The target was the DUF5067 domain-containing protein of Staphylococcus capitis.

Target sequence: KETNNNIVQLKNNKLVLDKQIIKIKRIFILRDPRNNATDLAIQYKVKSKSDKYNVTVKNSWEKGFRILQNDKPLEMRKNIKHLYHYRKWLTKNDEKIEKGETRKGMVIYHLNNAQKVVLQAKQGYEGKILAEQDYPISELKTVDLN

Starting minibinder: NFENLTPEQFVDAAVKELKTMDKEAIKIQYEIYRSMFISRFAIGGKMTEEVDQEATDLKDEYEDLIEEAEEAAQ

Predicted complex (target, then binder):
């Protein structure tokens, strides 16, 4: 049994890293009502602390977070063309964020089942797990895709 | 006047007005705009995908304005 005294819930939904600050804004379920396929959606913001490094919303999410279900990483949804109403959160993933500026980001994962998901915050790409938060699927708001 | 605005236009107009206010006024007026938005666009207590996201964007802009006001007071 490993002692894990430093893993706590993420304070204020905020993760502070060396080159960026990431704040979780919303976690919810996207459901396609035609086939009941469900995805986990997370909206977040990234504030850049650096002009030297290419800080983007995409690489910041990958650097700071991991999403698990049943101890396995969830697969990211690739087909986002029917997500028009989320375009302000999806369209600038790879653009550099200038120092001091904040940008919207969104990630979407296919859910494998109705079991809880675990959000892990980490200190960098290969970093120590800093915080862990459980999200039972039944407690998340579901939004039907139109 | 907010007559005939789409959800996106409503939120844009509300945010524009909130940006002219101090912190305490923003808190009060945001709740008024939020209530107006829900009353106007949530039919039978249900929100379409568009309406839900625009309500989320209004909340997000509000939170940013409050955070900025608190940082400026330091």
């Amino acid at each position: 049994k490993e002692t894990n005294n430093n893993i706590v819930q993420l304070k204020n939904n905020k993760l502070v890293l060396d080159k960026q600050i990431i704040k979780i804004k919303r976690i919810f379920i996207l459901r396609d009502p035609r086939n009941n396929a469900t995805d986990l959606a997370i909206q977040y913001k990234v504030k850049s602390k650096s002009d030297k490094y290419n800080v983007t919303v995409k690489n910041s999410w990958e650097k700071g977070f991991r999403i698990l279900q049943n101890d396995k990483p969830l697969e990211m949804r690739k087909n986002i063309k029917h997500l028009y109403h989320y375009r302000k959160w999806l369209t600038k993933n790879d653009e550099k964020i200038e120092k001091g500026e904040t940008r919207k980001g969104m990630v979407i994962y296919h859910l494998n089942n109705a079991q809880k998901v675990v959000l892990q915050a980490k200190q960098g790409y290969e970093g120590k797990i800093l915080a862990e938060q459980d999200y039972p699927i039944s407690e998340l708001k579901t939004v039907d895709l139109n | 006047n907010f007559e005939n605005l789409t959800p996106e236009q409503f939120v844009d107009a509300a945010v524009k007005e909130l940006k002219t206010m101090d912190k305490e006024a923003i808190k009060i007026q945001y709740e008024i705009y939020r209530s107006m938005f829900i009353s106007r666009f949530a039919i039978g207590g249900k929100m379409t995908e568009e309406v839900d996201q625009e309500a989320t964007d209004l909340k997000d802009e509000y939170e940013d304005l409050i955070e900025e006001a608190e940082e400026a007071a330091q």

All structures and outcomes described here were computed, and none was measured in an experiment.

## Design 1: p.Asp60Ala

The binder received p.Asp60Ala in helix 3, where the aspartate had formed salt bridges with target Lys25 and Lys45 and rested against Trp89. The predicted outcome for binding was essentially no change, and the starting design remained the baseline.

Ala60 touched only target Lys25, but binder Glu61 paired with target Lys45, and binder Glu54 and Asp57 with target Lys88. These new salt bridges may have offset the loss.

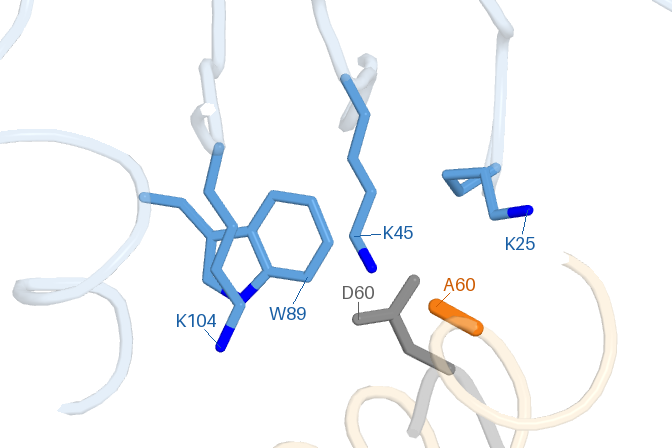
The p.Asp60Ala site, with the old side chain gray, the new one orange, and target Lys25, Lys45, Trp89 and Lys104 blue. In every panel, a dashed line is a polar contact in that particular model; the description keeps to bonds found in a majority of the models.

## Design 2: p.Ala55Leu and p.Thr56Ala

In helix 3, binder Ala55 had no lasting target contact, and Thr56 only grazed target Arg26 and Gln43. Upon p.Ala55Leu and p.Thr56Ala, the complex was predicted to form far more readily, and this became the baseline.

Ala56 settled against target Arg26, which also gained a hydrogen bond from binder Gln53. Leu55 made no steady contact. The smaller residue at 56 may have made room for the arginine, and both mutations may have stabilized the helix, but neither was tested alone.

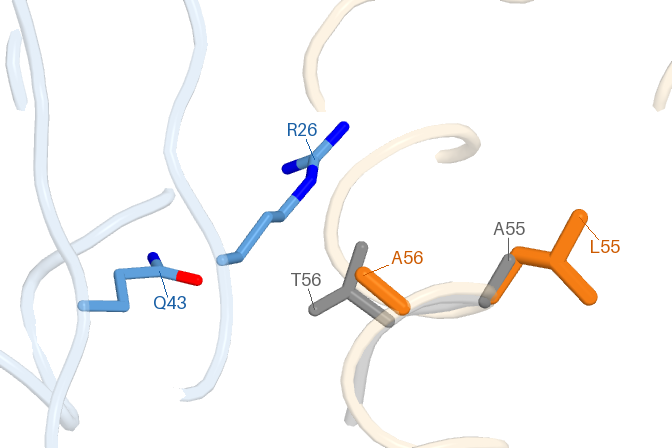
The p.Ala55Leu and p.Thr56Ala sites with target Arg26 and Gln43.

## Design 3: p.Asp60Ser

Binder Asp60 still paired with target Lys25 and Lys45 and touched Trp89. The predicted affinity conferred by p.Asp60Ser exceeded that of the baseline, and the mutation was carried forward.

Ser60 made a hydrogen bond to target Lys45 and a backbone hydrogen bond with Lys25. Binder Asp57 now leaned on target Trp89, and binder Asp64 reached target Lys23. A small polar residue probably satisfied the lysines while leaving its neighbors room.

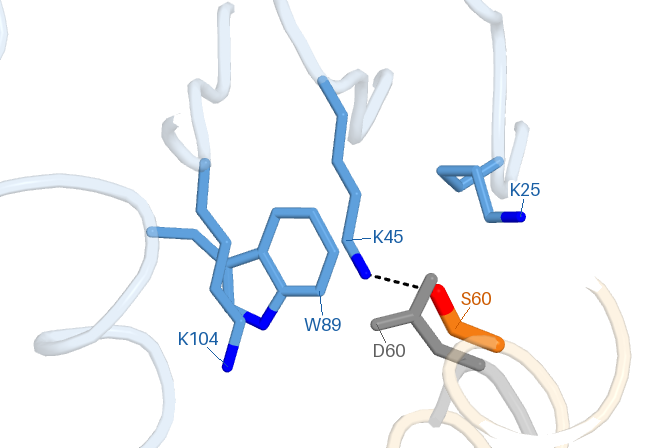
The p.Asp60Ser site among target Lys25, Lys45, Trp89 and Lys104.

## Design 4: p.Glu49His and p.Gln53Glu

Binder Glu49 lay against target His85, Tyr86, Val143 and Leu145, hydrogen bonding to Tyr86 and the Asn146 backbone. Binder Gln53 hydrogen bonded to target Arg26 and Gln43. The prediction was that, if p.Glu49His and p.Gln53Glu were made, binding would be severely compromised. The baseline stood.

His49 lost target Leu145 and Asn146. Glu53 formed a salt bridge with target Arg26 and a hydrogen bond to Trp89, while binder Ala56 lost its contact with that arginine and binder Asp57 its bond to that tryptophan. The new acid may have competed with its neighbors, although His49 could also have been responsible.

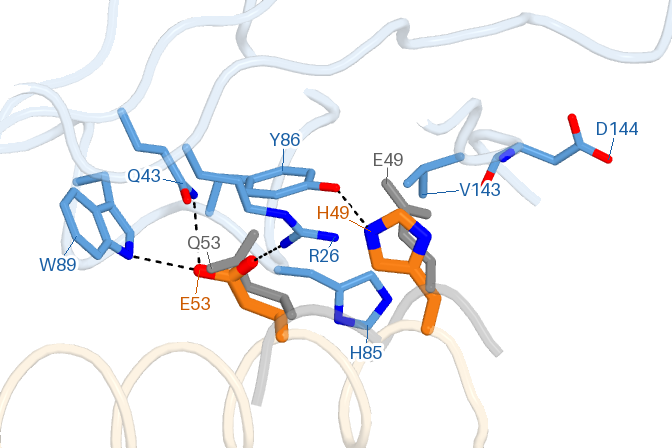
The p.Glu49His and p.Gln53Glu sites with target Arg26, Gln43, His85, Tyr86, Trp89 and Val143.

## Design 5: p.Glu50Gln and p.Glu61Arg

The mutations p.Glu50Gln and p.Glu61Arg replaced binder acids that had, respectively, touched target His85 and paired with target Lys45. The predicted outcome for binding was a steep decline, and neither was kept.

Gln50 still touched target His85, but Arg61 found no stable partner, and links to target Arg26, Arg87 and Trp89 broke elsewhere. A positive charge facing a lysine-rich surface was a plausible cause, though it was not isolated.

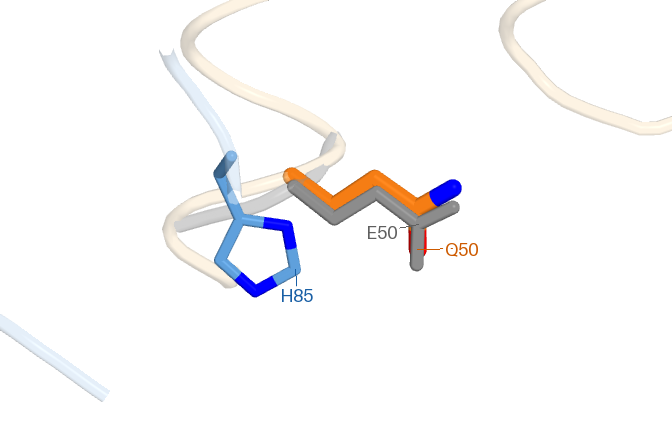
The p.Glu50Gln site beside target His85.

## Design 6: p.Glu8Asp and p.Asp64Gly

Binder Glu8, in helix 1, formed salt bridges with target Arg87 and Lys88, as binder Asp64 did with target Lys23, Lys25 and Lys45. Upon p.Glu8Asp and p.Asp64Gly, the modelled complex formed far less readily, and the pair was dropped.

The binder could not be placed reliably, so its contacts were unknown. Aspartate may have been too short at 8, while glycine removed a charge and may have loosened helix 3.

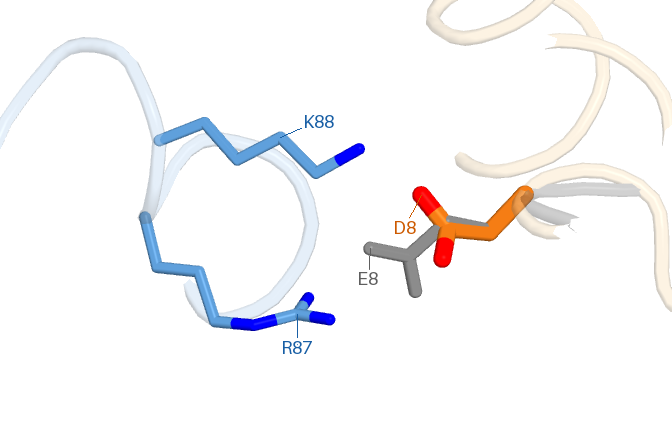
The p.Glu8Asp site, overlaid on the baseline pose, with target Arg87 and Lys88.

## Design 7: p.Ser60Glu

Binder Ser60 hydrogen bonded with target Lys25 and Lys45. The computed affinity conferred by p.Ser60Glu fell far short of the baseline's, so serine stayed.

No trustworthy arrangement of the complex emerged. Since aspartate, alanine and serine had all been accommodated here, glutamate's length was a likelier problem than its charge.

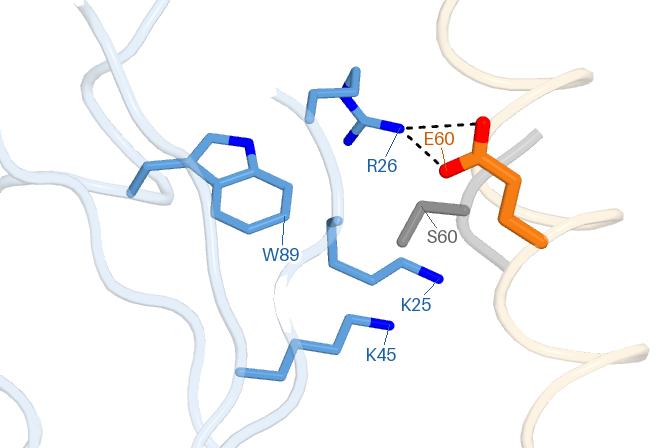
The p.Ser60Glu site with target Lys25, Arg26, Lys45 and Trp89.

## Design 8: p.Asp57Val

Binder Asp57 rested against target Trp89 and hydrogen bonded to it. If p.Asp57Val were made, the prediction indicated, binding would be badly compromised. The baseline was retained.

The binder docked differently, with Val57 against target His85, Arg87 and Lys88. Valine's side chain cannot accept a hydrogen bond, so the shift suggested that the aspartate had helped position the helix.

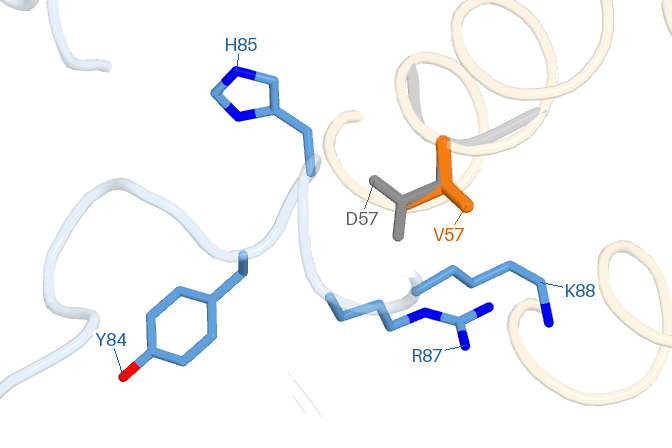
The p.Asp57Val site, with the binders superimposed, beside target Tyr84, His85, Arg87 and Lys88.

## Design 9: p.Gln53Asn and p.Asp64Glu

The binder received p.Gln53Asn, shortening the amide that bonded to target Arg26 and Gln43, and p.Asp64Glu, lengthening the acid that paired with target Lys23, Lys25 and Lys45. The result was a large decline in predicted binding, and both were discarded.

Asn53 kept target Gln43 but exchanged Arg26 for the His85 backbone. Glu64 touched target Lys45 without a salt bridge, and binder Asp57 lost its bond to target Trp89. Both mutations preserved the chemical group, so reach probably mattered at one or both sites.

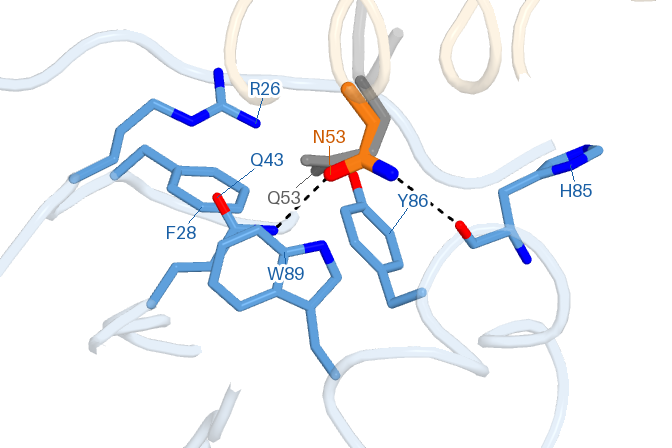
The p.Gln53Asn site with target Arg26, Phe28, Gln43, His85, Tyr86 and Trp89.

## Design 10: p.Glu49Asp and p.Glu63Lys

Binder Glu49 spanned target Tyr86 and Asn146, while binder Glu63 paired with target Lys25. Upon p.Glu49Asp and p.Glu63Lys, the complex was expected to form much less readily, leaving the baseline in place.

There was no dependable pose to inspect. Repulsion between binder Lys63 and target Lys25 was plausible, but could not be separated from the effect of Asp49.

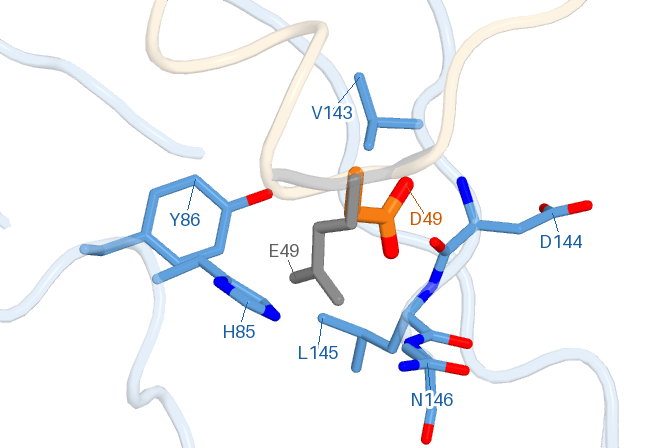
The p.Glu49Asp site, overlaid on the baseline pose, with target His85, Tyr86 and Val143 through Asn146.

## Design 11: p.Ala56Ser

Binder Ala56 sat against target Arg26. The predicted affinity conferred by p.Ala56Ser roughly equalled that of the baseline, which kept alanine.

Ser56 preserved that contact, although binder Ser60 lost its backbone bond with target Lys25. Either small side chain seemed to fit, with no evident benefit from the hydroxyl.

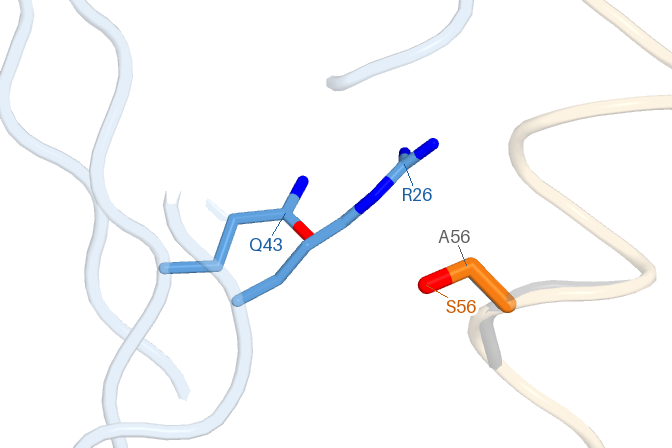
The p.Ala56Ser site beside target Arg26 and Gln43.

## Design 12: p.Glu49Gln and p.Glu61Tyr

Binder Glu49 hydrogen bonded to target Tyr86 and Asn146, and binder Glu61 paired with target Lys45. Were p.Glu49Gln and p.Glu61Tyr made, binding would be expected to suffer. Neither was adopted.

Gln49 held the target Asn146 backbone but lost Tyr86 and Val143. Tyr61 traded the salt bridge for a hydrogen bond to target Lys104. Removing these acids may have reduced attraction to the basic surface, with each mutation's share unknown.

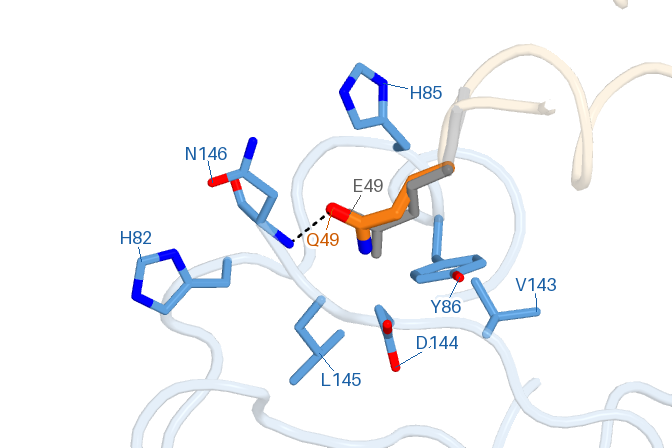
The p.Glu49Gln site with target His82, His85, Tyr86 and Val143 through Asn146.

## Design 13: p.Glu50Leu and p.Asp52Phe

The binder was given p.Glu50Leu and p.Asp52Phe. Its Glu50 had touched target His85, and its Asp52 had formed salt bridges with target Arg26 and Lys141. The computed outcome for binding was a sharp decline, and the baseline held.

Leu50 stayed against target His85, whereas Phe52 merely brushed target Lys141. Binder Gln53 lost its bond to target Arg26, and binder Glu49 left target Tyr86. The missing salt bridges were the likelier cause, though Leu50 may have contributed.

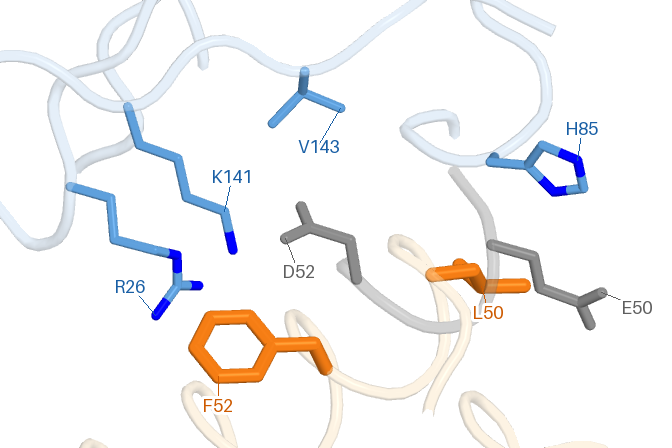
The p.Glu50Leu and p.Asp52Phe sites with target Arg26, His85, Lys141 and Val143.

## Design 14: p.Glu49Asn

Binder Glu49 contacted target His85, Tyr86, Val143, Leu145 and Asn146. Upon p.Glu49Asn, the complex was predicted to form more readily, and this design became the baseline.

Asn49 engaged only target Asn146, through packing and a hydrogen bond, while binder Asp52 gained contact with target Val143. The shorter, neutral residue may have let Asp52 sit better, but the contacts alone did not explain the gain.

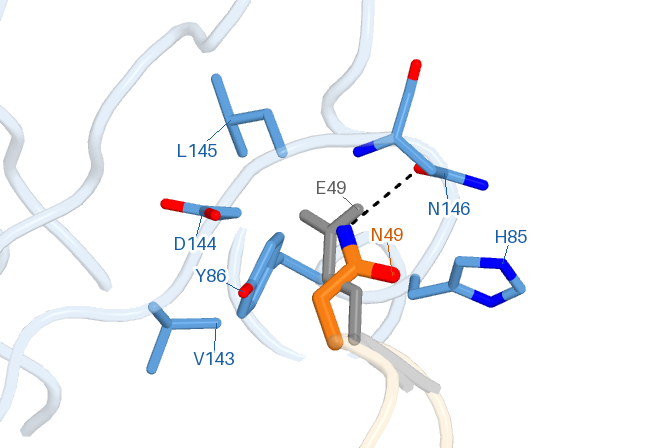
The p.Glu49Asn site with target His85, Tyr86 and Val143 through Asn146.

## Design 15: p.Asp52Glu and p.Gln53His

Binder Asp52 paired with target Arg26 and Lys141 and touched Val143, while binder Gln53 bonded to target Arg26 and Gln43. The modelled affinity conferred by p.Asp52Glu and p.Gln53His trailed the baseline's by a wide margin, and the pair was set aside.

Glu52 had no lasting contact despite keeping its charge, and His53 lay against target His85, Tyr86 and Val143. Neither held target Arg26, which probably contributed to the decline.

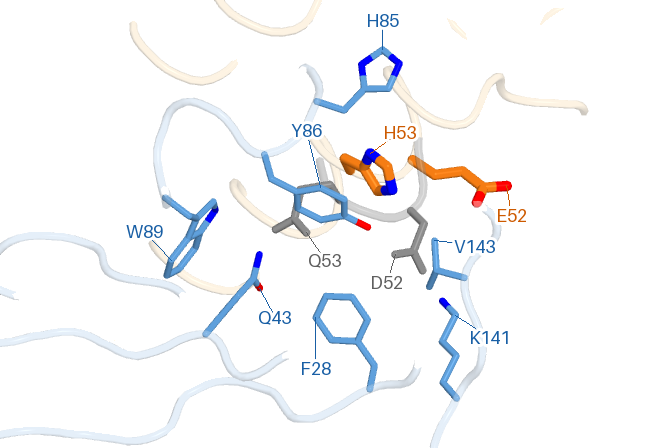
The p.Asp52Glu and p.Gln53His sites with target Gln43, His85, Tyr86, Lys141 and Val143.

## Design 16: p.Asn49Phe

Binder Asn49 hydrogen bonded to target Asn146. If p.Asn49Phe were made, binding would be greatly compromised according to the prediction, so asparagine stayed.

Phe49 left target Asn146 for His85, Tyr86 and Val143. Binder Asp52, Gln53 and Ala56 lost contacts with target Val143, Gln43 and Arg26, respectively. The bulky ring may have gained its packing by unseating the neighboring turns of the helix.

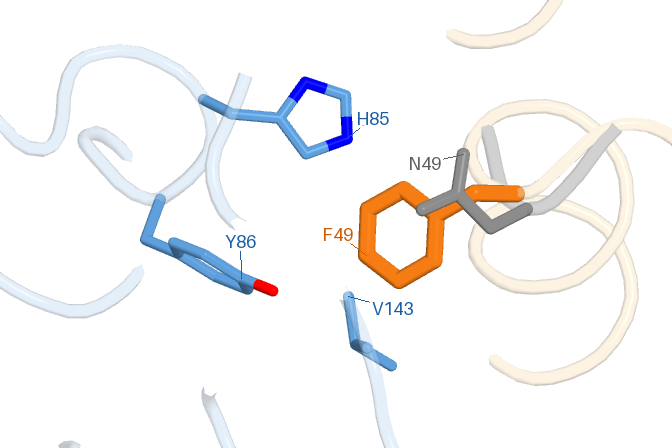
The p.Asn49Phe site, with the binders superimposed, beside target His85, Tyr86 and Val143.

## The resulting binder

Design 14 was the best overall, carrying p.Glu49Asn, p.Ala55Leu, p.Thr56Ala and p.Asp60Ser. Its predicted binding was far better than the starting design's, and its interface was modelled with confidence.

Final sequence: NFENLTPEQFVDAAVKELKTMDKEAIKIQYEIYRSMFISRFAIGGKMTNEVDQELADLKSEYEDLIEEAEEAAQ

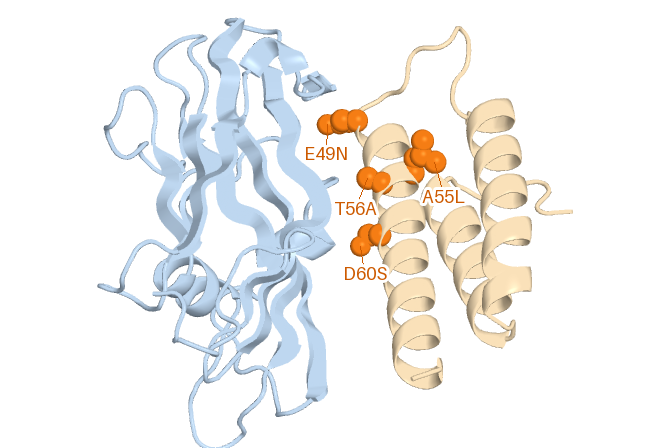
The final complex, with the target pale blue, the binder pale orange and side chains that differ from the start as orange spheres.

## What the predictions favored

The predictions favored an acidic helix 3 laid along a basic target surface. At its center, binder Asp52 paired with target Arg26 and Lys141, binder Gln53 bonded to target Arg26 and Gln43, and binder Asp57 held target Trp89. Binder Glu61, Glu63, Asp64 and Glu67 met the patch of target Lys14, Lys23, Lys25 and Lys45, while Glu8 in helix 1 reached target Arg87 and Lys88. Of these binder positions, only 57 was mutated alone, and 67 was never varied.

Between those anchors, compact side chains were preferred: asparagine at 49, alanine or serine at 56, and serine at 60. Leu55 accompanied a large predicted gain without steadily touching the target.

The predictions argued most directly against phenylalanine at 49, valine at 57 and glutamate at 60. Paired mutations also cautioned against positive charges at 61 or 63, and against changing side-chain length at 8, 52, 53 or 64, even when the chemical group was preserved.